# Mutational analysis of a minibinder against GSK3B-interacting protein

The target is GSK3B-interacting protein from Cecidomyiini, or possibly one domain of it.

Target sequence: MSAIQNPNNGCDAINWPDEANAVINDIKSHVRQLFISTILPPTDLDIYLNCETLESKKCTIRLSNDGFQIVSNSFDKIEDLNGYPYETPYALLNELSPAYINSFGNELTNALFNLQRNEE

Starting binder sequence: SIERLKAMIEKLKEEKAIIEEMMKEREENGENDEKKIEELKDLYEKAQIFLKSLEKELAKKEQ

In silico complex, binder last:
Amino acid sequence: MSAIQNPNNGCDAINWPDEANAVINDIKSHVRQLFISTILPPTDLDIYLNCETLESKKCTIRLSNDGFQIVSNSFDKIEDLNGYPYETPYALLNELSPAYINSFGNELTNALFNLQRNEE
Amino acid sequence: SIERLKAMIEKLKEEKAIIEEMMKEREENGENDEKKIEELKDLYEKAQIFLKSLEKELAKKEQ
């Protein structure tokens, strides 16, 4: 008998906390807050993120194979919003937060400027 | 608004072109600064993802 081993762990199961942390690290500087809910526990199928945009809008986001879905207009809650899932966190924030668009765009501009300055 | 979105898209297209030029110059000159090459590639990918997302948003608004 071999133990259940998964050398290609990404093929068999999604580690939703790792996925959520990757999203948080990618975009947290472009929102006021983004963190994993400690009230709504993760499952094999999903994880919940609390987001406060630069405009101070709050929401709970469900991250799953369906993508990113706003499930309430507050932290740590699931409400019946019938919200459309977005394929990426960028698509969600592009629609929800005009200040996010400006903040992310400025980050790209500044990063390019710094790379140009380091060139001979 | 649609005009602000178009302006950001145009800015991103210009910045993406600059990144492409910088990557081409390094390839032609045999540049061996692997960290800077990786930084350019990462920035290009971020810009491309962001640009595609904004273009989809613009298409929705212009329907």
């Amino acid at each position: 008998m071999s133990a259940i081993q998964n050398p290609n762990n990404g093929c068999d199961a999604i580690n939703w906390p790792d996925e959520a942390n990757a999203v948080i690290n990618d975009i947290k500087s472009h929102v006021r807050q983004l963190f994993i809910s400690t009230i709504l526990p993760p499952t094999d199928l999903d994880i919940y993120l609390n987001c406060e945009t630069l405009e101070s809008k709050k929401c709970t986001i469900r991250l799953s194979n369906d993508g990113f879905q706003i499930v309430s207009n507050s932290f740590d809650k699931i409400e019946d919003l019938n919200g459309y899932p977005y394929e990426t966190p960028y698509a969600l924030l592009n629609e929800l937060s005009p200040a996010y668009i400006n903040s992310f765009g400025n980050e790209l501009t500044n990063a390019l400027f710094n790379l140009q300055r380091n060139e001979e | 608004s649609i005009e602000r979105l178009k302006a950001m898209i145009e800015k991103l297209k210009e910045e993406k072109a600059i990144i492409e030029e910088m990557m081409k110059e390094r390839e032609e000159n045999g540049e061996n600064d692997e960290k800077k090459i990786e930084e350019l590639k990462d920035l290009y990918e971020k810009a491309q993802i962001f640009l595609k997302s904004l273009e989809k948003e613009l298409a929705k608004k212009e329907q």

All structures and binding effects described here are computed predictions, and none is an experimental finding.

## Contacts along both binder helices

The first mutant changes binder Arg4 to Leu, Lys36 to Tyr and Ile49 to Leu. Arg4 only grazes target Asn102, Lys36 touches target Leu115 and hydrogen-bonds to its backbone, and Ile49 rests on target Tyr90. The mutant is predicted to be affinity-enhancing and becomes the parent, the design on which further mutations are made. Leu4 settles against target Pro98 and Ile101, Tyr36 keeps the backbone bond and reaches target Glu119, and Leu49 loses contact. Added nonpolar burial may explain the gain, though no single mutation can be credited.

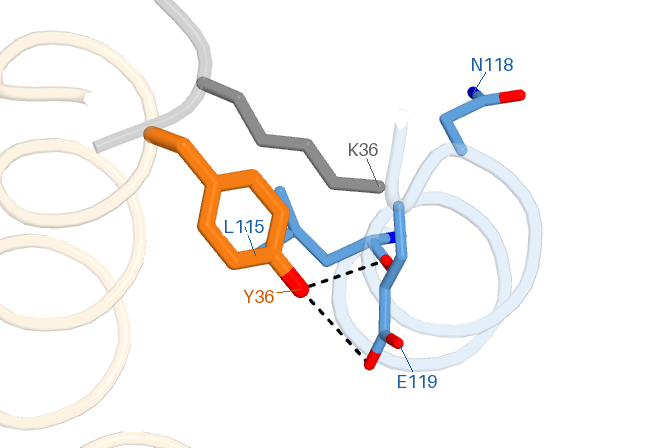
Binder Lys36 to Tyr beside target Leu115, Asn118 and Glu119, with the old side chain gray, the new one orange and target residues blue. These views use one predicted model apiece and draw its polar contacts as dashes; only those that persist from model to model count as bonds in the text.

The next mutant changes binder Glu15 to Leu, Ile18 to Trp and loop residue Asp33 to Glu. Glu15 hydrogen-bonds to target Thr109 and, like Ile18, touches target Leu112, while Asp33 makes no lasting contact. The modelled grip loosens, so the parent stays. Leu15 meets target Leu108 and Leu112, Trp18 adds target Phe113, and Glu33 remains free. Binder positions 11 and 15 both stop bonding to Thr109, a loss the extra hydrophobic contact perhaps cannot repay.

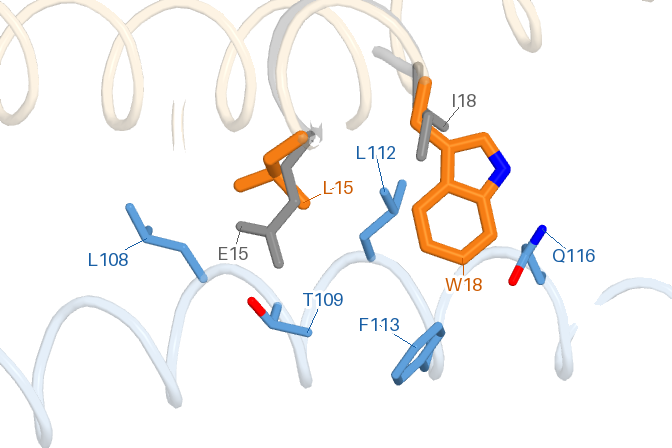
Binder Glu15 to Leu and Ile18 to Trp, with target Leu108, Thr109, Leu112 and Phe113.

On the binder's second helix, Glu39 to Ile, Leu49 to Ile and Ser53 to Thr come together. Glu39 lies against target Leu115, Leu49 is free, and Ser53 skims target Asn94. Relative to the parent, the predicted interaction is far weaker. Ile39 keeps Leu115, Ile49 regains target Tyr90, and Thr53 touches target Tyr90 and Ala91. However, binder Lys46 loses its salt bridge to target Glu107 and binder Leu54 leaves target Ile101, suggesting that the helix sits less well.

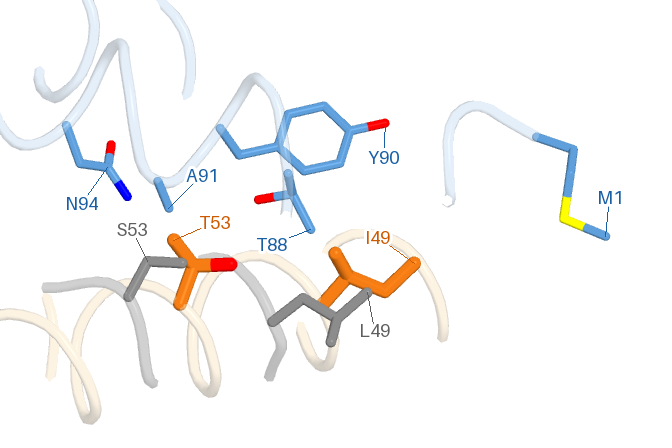
Binder Ser53 to Thr and Leu49 to Ile, with target Tyr90, Ala91 and Asn94.

Binder Leu4 to Ile, Leu12 to Tyr and Leu54 to Phe follow. Leu4 covers target Pro98 and Ile101, Leu12 brushes target Leu108, and Leu54 also touches Ile101. This mutant is predicted to be strongly affinity-lowering. Ile4 disengages, Tyr12 presses against target Gly105 and Leu108, and Phe54 stays on Ile101. The rings may crowd the interface, since binder Met8 leaves Gly105 and binder Lys11 loses its bond to target Thr109.

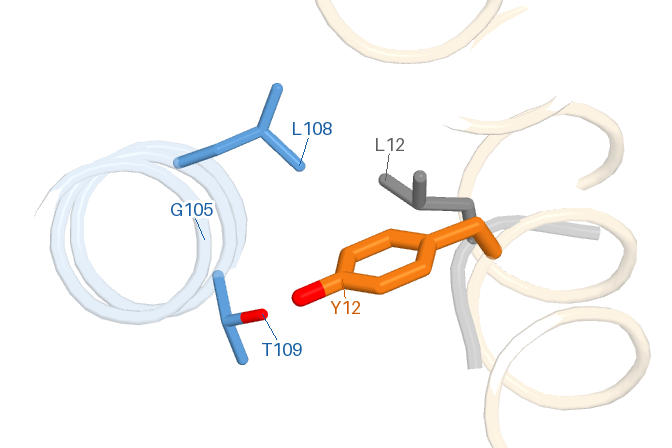
Binder Leu12 to Tyr, with target Gly105, Leu108 and Thr109.

Binder Leu5, in marginal contact with target Ile101, is mutated to Trp. The computed grip neither tightens nor loosens, and the mutation is not kept. The indole reaches target Asn94 and Ile101, while salt bridges elsewhere are both gained and lost, possibly offsetting the added contact.

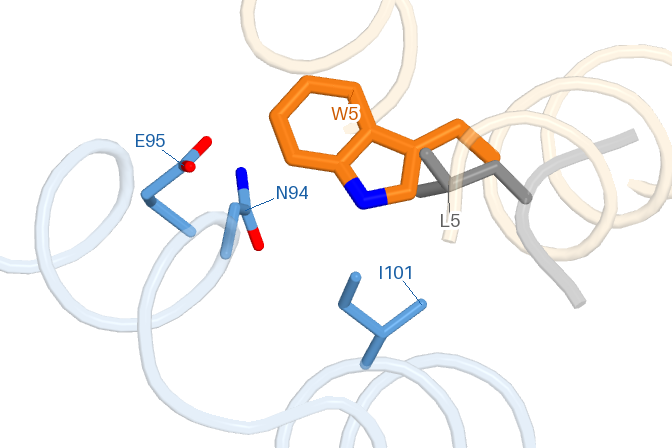
Binder Leu5 to Trp, with target Asn94, Glu95 and Ile101.

## The polar rim and target Leu115

Binder Lys46, which forms a salt bridge with target Glu107 and leans on target Leu108, is mutated to Arg. Relative to the parent, the predicted interaction is stronger, and this mutant becomes the parent. Its partners are unchanged, so the contacts alone do not explain the gain. The broad guanidinium group may pair with the carboxylate more favorably than lysine's amine does.

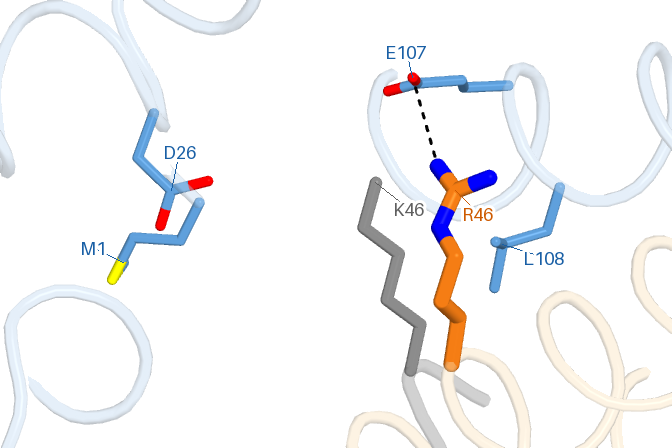
Binder Lys46 to Arg, with target Glu107 and Leu108.

Binder Glu57 to Thr alters a residue that touches target Asn94 and Glu95, with its negative charge near that of Glu95. The mutant is predicted to be affinity-enhancing and is carried forward. Thr57 keeps both neighbors and hydrogen-bonds to Asn94. Binder Ser53 gains a backbone hydrogen bond to Asn94, and binder Lys61 pairs with Glu95. Relief of charge repulsion probably lets these polar contacts form.

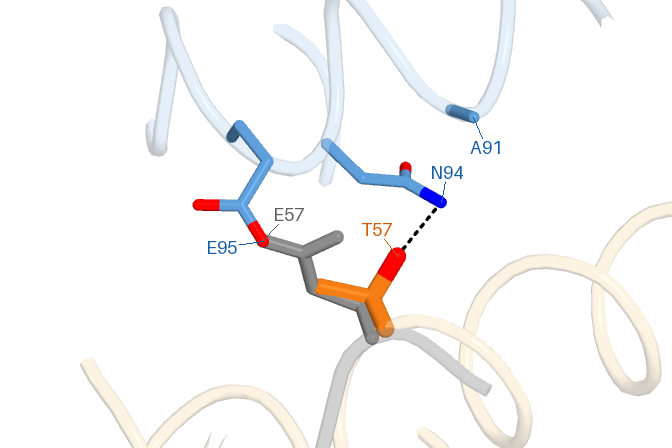
Binder Glu57 to Thr, with target Ala91, Asn94 and Glu95.

The next mutant changes binder Lys11, Tyr36 and Lys60 to Arg. Lys11 hydrogen-bonds to target Thr109, Tyr36 holds target Leu115 by side chain and backbone, and Lys60 has no stable partner. The modelled grip is about the same, so the parent remains. Arg11 adds bonds to target Asn106 and the Gly105 backbone, and Arg60 touches target Tyr84. Arg36 contacts target Leu115 and Asn118 but loses the backbone bond. Gains and losses may cancel.

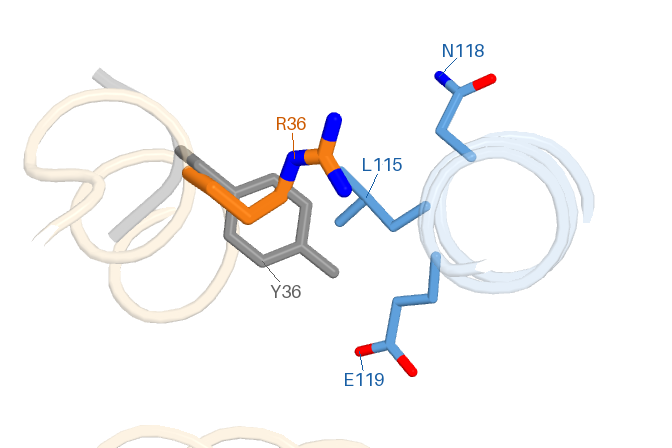
Binder Tyr36 to Arg, with target Leu115, Asn118 and Glu119.

Binder Tyr36 to Leu changes the same partner of target Leu115 on its own. Relative to the parent, the predicted interaction is neither stronger nor weaker, and Tyr is retained. Leu36 still touches Leu115 without bonding to its backbone, which suggests that this hydrogen bond is dispensable.

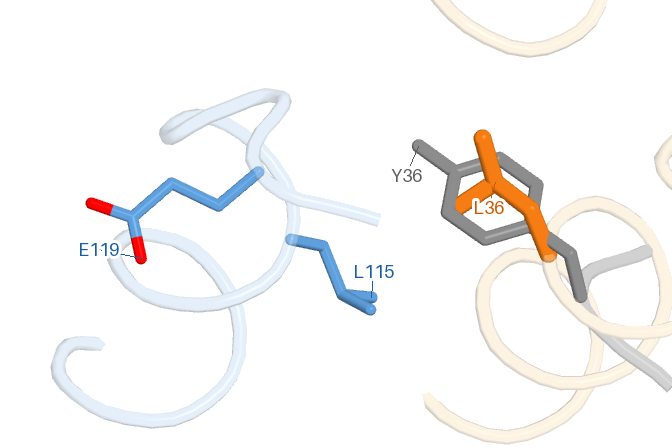
Binder Tyr36 to Leu, with target Leu115 and Glu119.

## The hydrophobic core and its acidic margins

Binder Glu15 to Asp, Leu43 to Val and Leu54 to Phe are combined. Glu15 bonds to target Thr109, Leu43 nestles among target Leu108, Ala111 and Leu112, and Leu54 touches target Ile101. The mutant is predicted to be strongly affinity-lowering. Asp15 keeps its bond, although binder Lys11 switches its own to target Asn106. Val43 reaches only target Leu115, and Phe54 adds target Asn94 while binder Phe50 leaves Ile101. An underfilled core is a plausible cause, but Phe54 also appeared in an earlier large predicted loss.

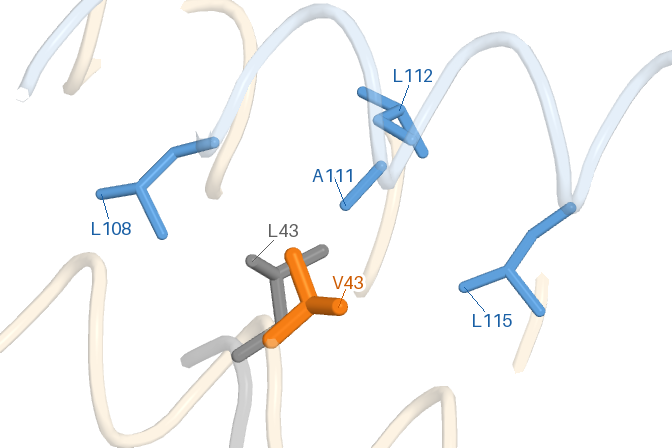
Binder Leu43 to Val, with target Leu108, Ala111, Leu112 and Leu115.

Binder Glu25, whose charge lies near the similarly acidic target Glu119, is mutated to Phe. The computed grip neither tightens nor loosens, leaving the parent in place. Phe25 finds no lasting partner, and the repulsion it removes is probably mild at this edge.

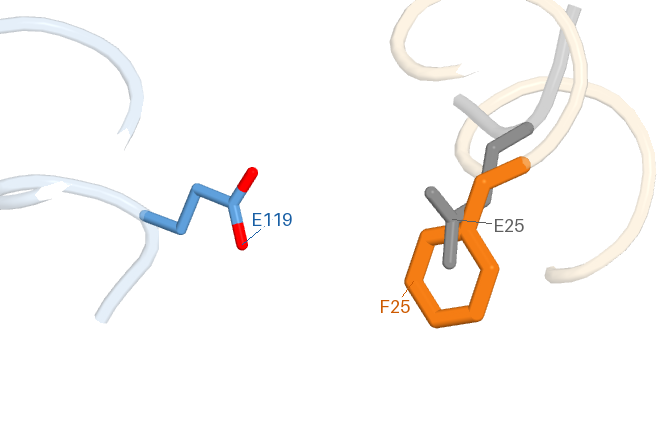
Binder Glu25 to Phe, with target Glu119.

Binder Lys61 to His replaces the salt-bridge partner of target Glu95. The predicted interaction is about as strong as the parent's, and Lys stays. His61 lies against Glu95 and hydrogen-bonds to it, apparently an adequate substitute for the ion pair.

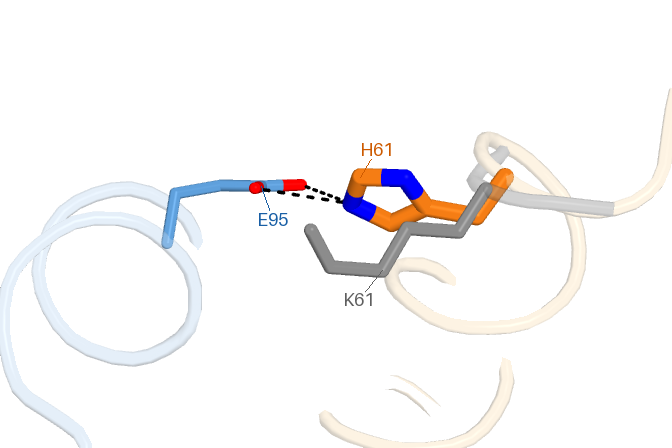
Binder Lys61 to His, with target Glu95.

Another mutant changes binder Ala47 to Tyr, Leu54 to Thr and Thr57 to Lys. Ala47 just reaches target Leu108, Leu54 rests on target Ile101, and Thr57 bonds to target Asn94. The combination is predicted to be strongly affinity-lowering. Tyr47 and Lys57 bond to the backbones of Leu108 and Asn94, respectively, but Thr54 gives up Ile101. Binder Leu4 also leaves target Pro98 and Ile101, so disruption of this hydrophobic cluster may outweigh the new bonds.

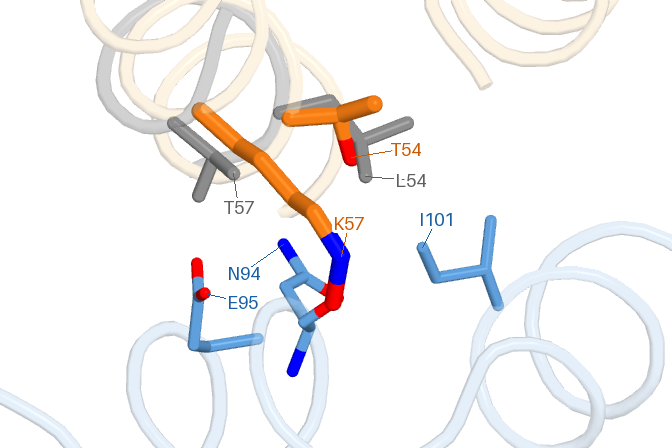
Binder Thr57 to Lys and Leu54 to Thr, with target Asn94, Glu95 and Ile101.

Binder Lys60, which has no persistent contact with the target, is mutated to Ile. The modelled grip is essentially unchanged, and the mutation is dropped. Ile60 is equally unengaged, so the position probably contributes little.

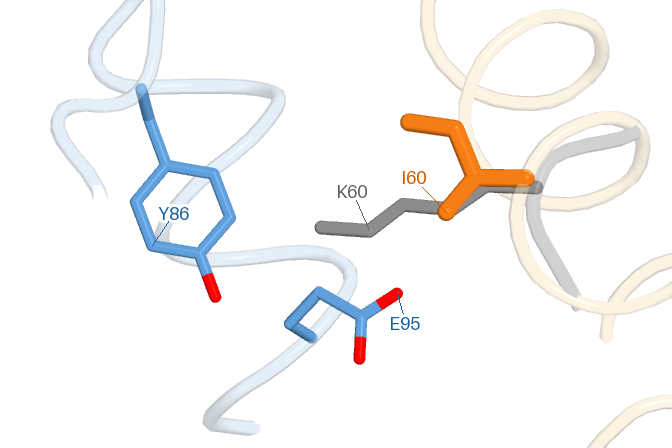
Binder Lys60 to Ile, with target Tyr86 and Glu95.

## The target helix from Leu108 to Gln116

Binder Leu12 to Asn alters a residue that only brushes target Leu108. Relative to the parent, the predicted interaction is weaker. Asn12 makes the same faint contact, so the interface offers no clear explanation. Leucine may instead support the binder's own fold, as asparagine is polar and a poor helix former.

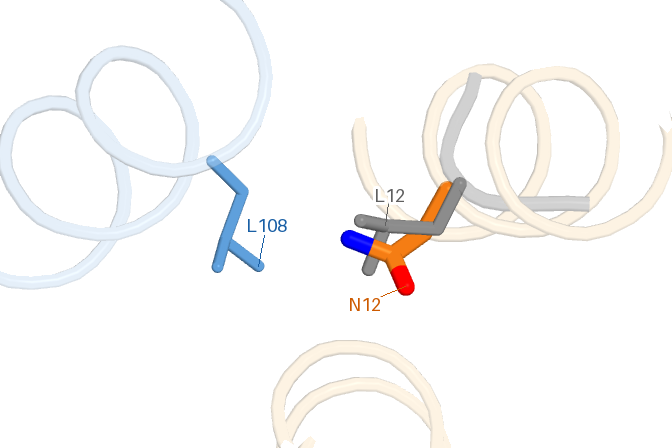
Binder Leu12 to Asn, with target Leu108.

Binder Glu15, which bonds to target Thr109 and touches target Leu112, is mutated to Trp. The mutant is predicted to be affinity-lowering. The ring spreads across target Gly105, Leu108, Thr109 and Leu112, yet neither it nor binder Lys11 bonds to Thr109, and binder Ile19 leaves Leu112. As in the Leu15 mutant, nonpolar contact seems a poor exchange for these hydrogen bonds.

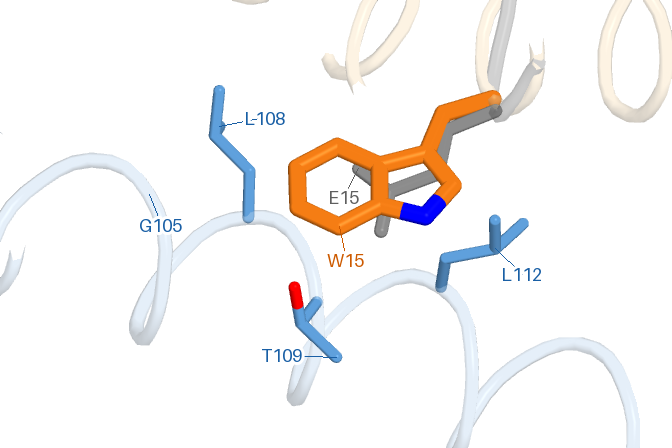
Binder Glu15 to Trp, with target Gly105, Leu108, Thr109 and Leu112.

Binder Ala47, at the fringe of target Leu108, is mutated to Met. The computed grip neither tightens nor loosens, and Ala is retained. Met47 contacts target Leu108 and Leu112 while binder Met22 loses Leu112, so one contact may simply replace another.

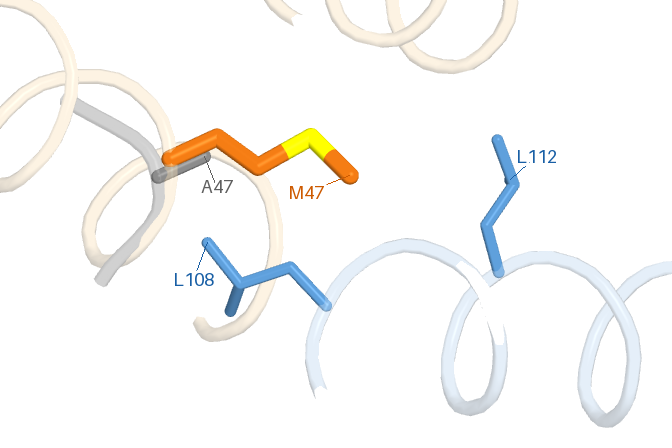
Binder Ala47 to Met, with target Leu108 and Leu112.

Binder Glu15 to Arg, Arg26 to Lys and Ser53 to Met are made together. Glu15 bonds to target Thr109, Arg26 touches target Glu119, and Ser53 bonds to target Asn94. Relative to the parent, the predicted interaction is far weaker. The binder cannot be placed reliably, so its new contacts are unknown. Disturbing both hydrogen-bonding sites at once is one possible cause.

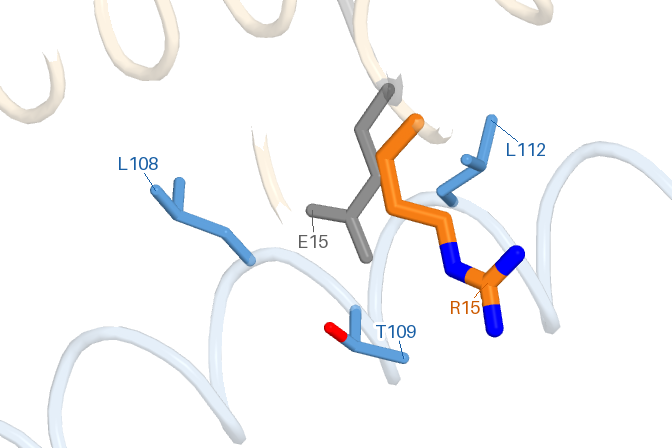
Binder Glu15 to Arg, with target Leu108, Thr109 and Leu112.

Binder Met22 to Phe changes a residue spanning target Leu112, Leu115 and Gln116. The mutant is predicted to be affinity-preserving and is not adopted. Phe22 keeps Leu112 and Gln116 but loses Leu115, suggesting that either large nonpolar side chain can serve here.

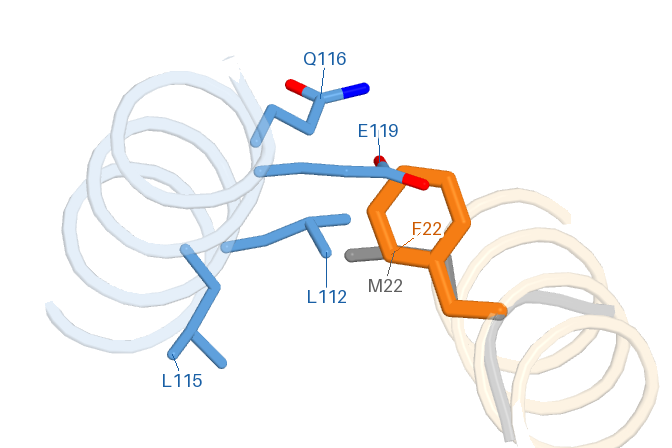
Binder Met22 to Phe, with target Leu112, Leu115, Gln116 and Glu119.

## The resulting design and the target's preferences

The best design carries Arg4 to Leu, Lys36 to Tyr, Lys46 to Arg, Ile49 to Leu and Glu57 to Thr. It is predicted to bind far better than the starting binder, with a confidently modelled interface.

Final binder sequence: SIELLKAMIEKLKEEKAIIEEMMKEREENGENDEKYIEELKDLYERAQLFLKSLEKTLAKKEQ

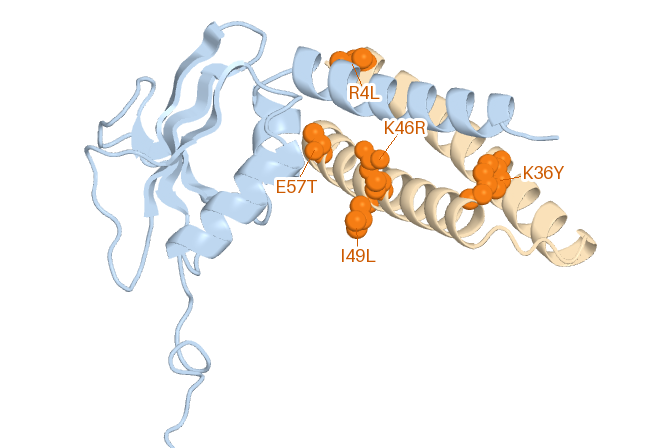
The final complex, with the target pale blue, the binder pale orange and side chains that differ from the start as orange spheres.

The predictions favor nonpolar cover along the target's hydrophobic stripe. Binder Leu4, Met8, Phe50 and Leu54 surround target Ile101, while binder Ile18, Ile19, Met22, Leu40 and Leu43 cover the stretch from target Leu108 to Leu115. Leucine appears safest at binder positions 43 and 54, although both were changed only alongside other residues. It is also preferred at position 12, despite scant contact.

Polar target residues favor matched partners: binder Lys11 and Glu15 for Thr109, binder Arg46 for Glu107, and the small hydroxyl side chains of binder Ser53 and Thr57 for Asn94. Target Glu95 accepts Lys or His at binder position 61, and binder positions 5, 22, 25, 36 and 60 show some tolerance. The predictions argue against an acid at binder position 57 beside target Glu95, against shrinking the core leucines, and against added bulk that costs the hydrogen bonds to target Thr109.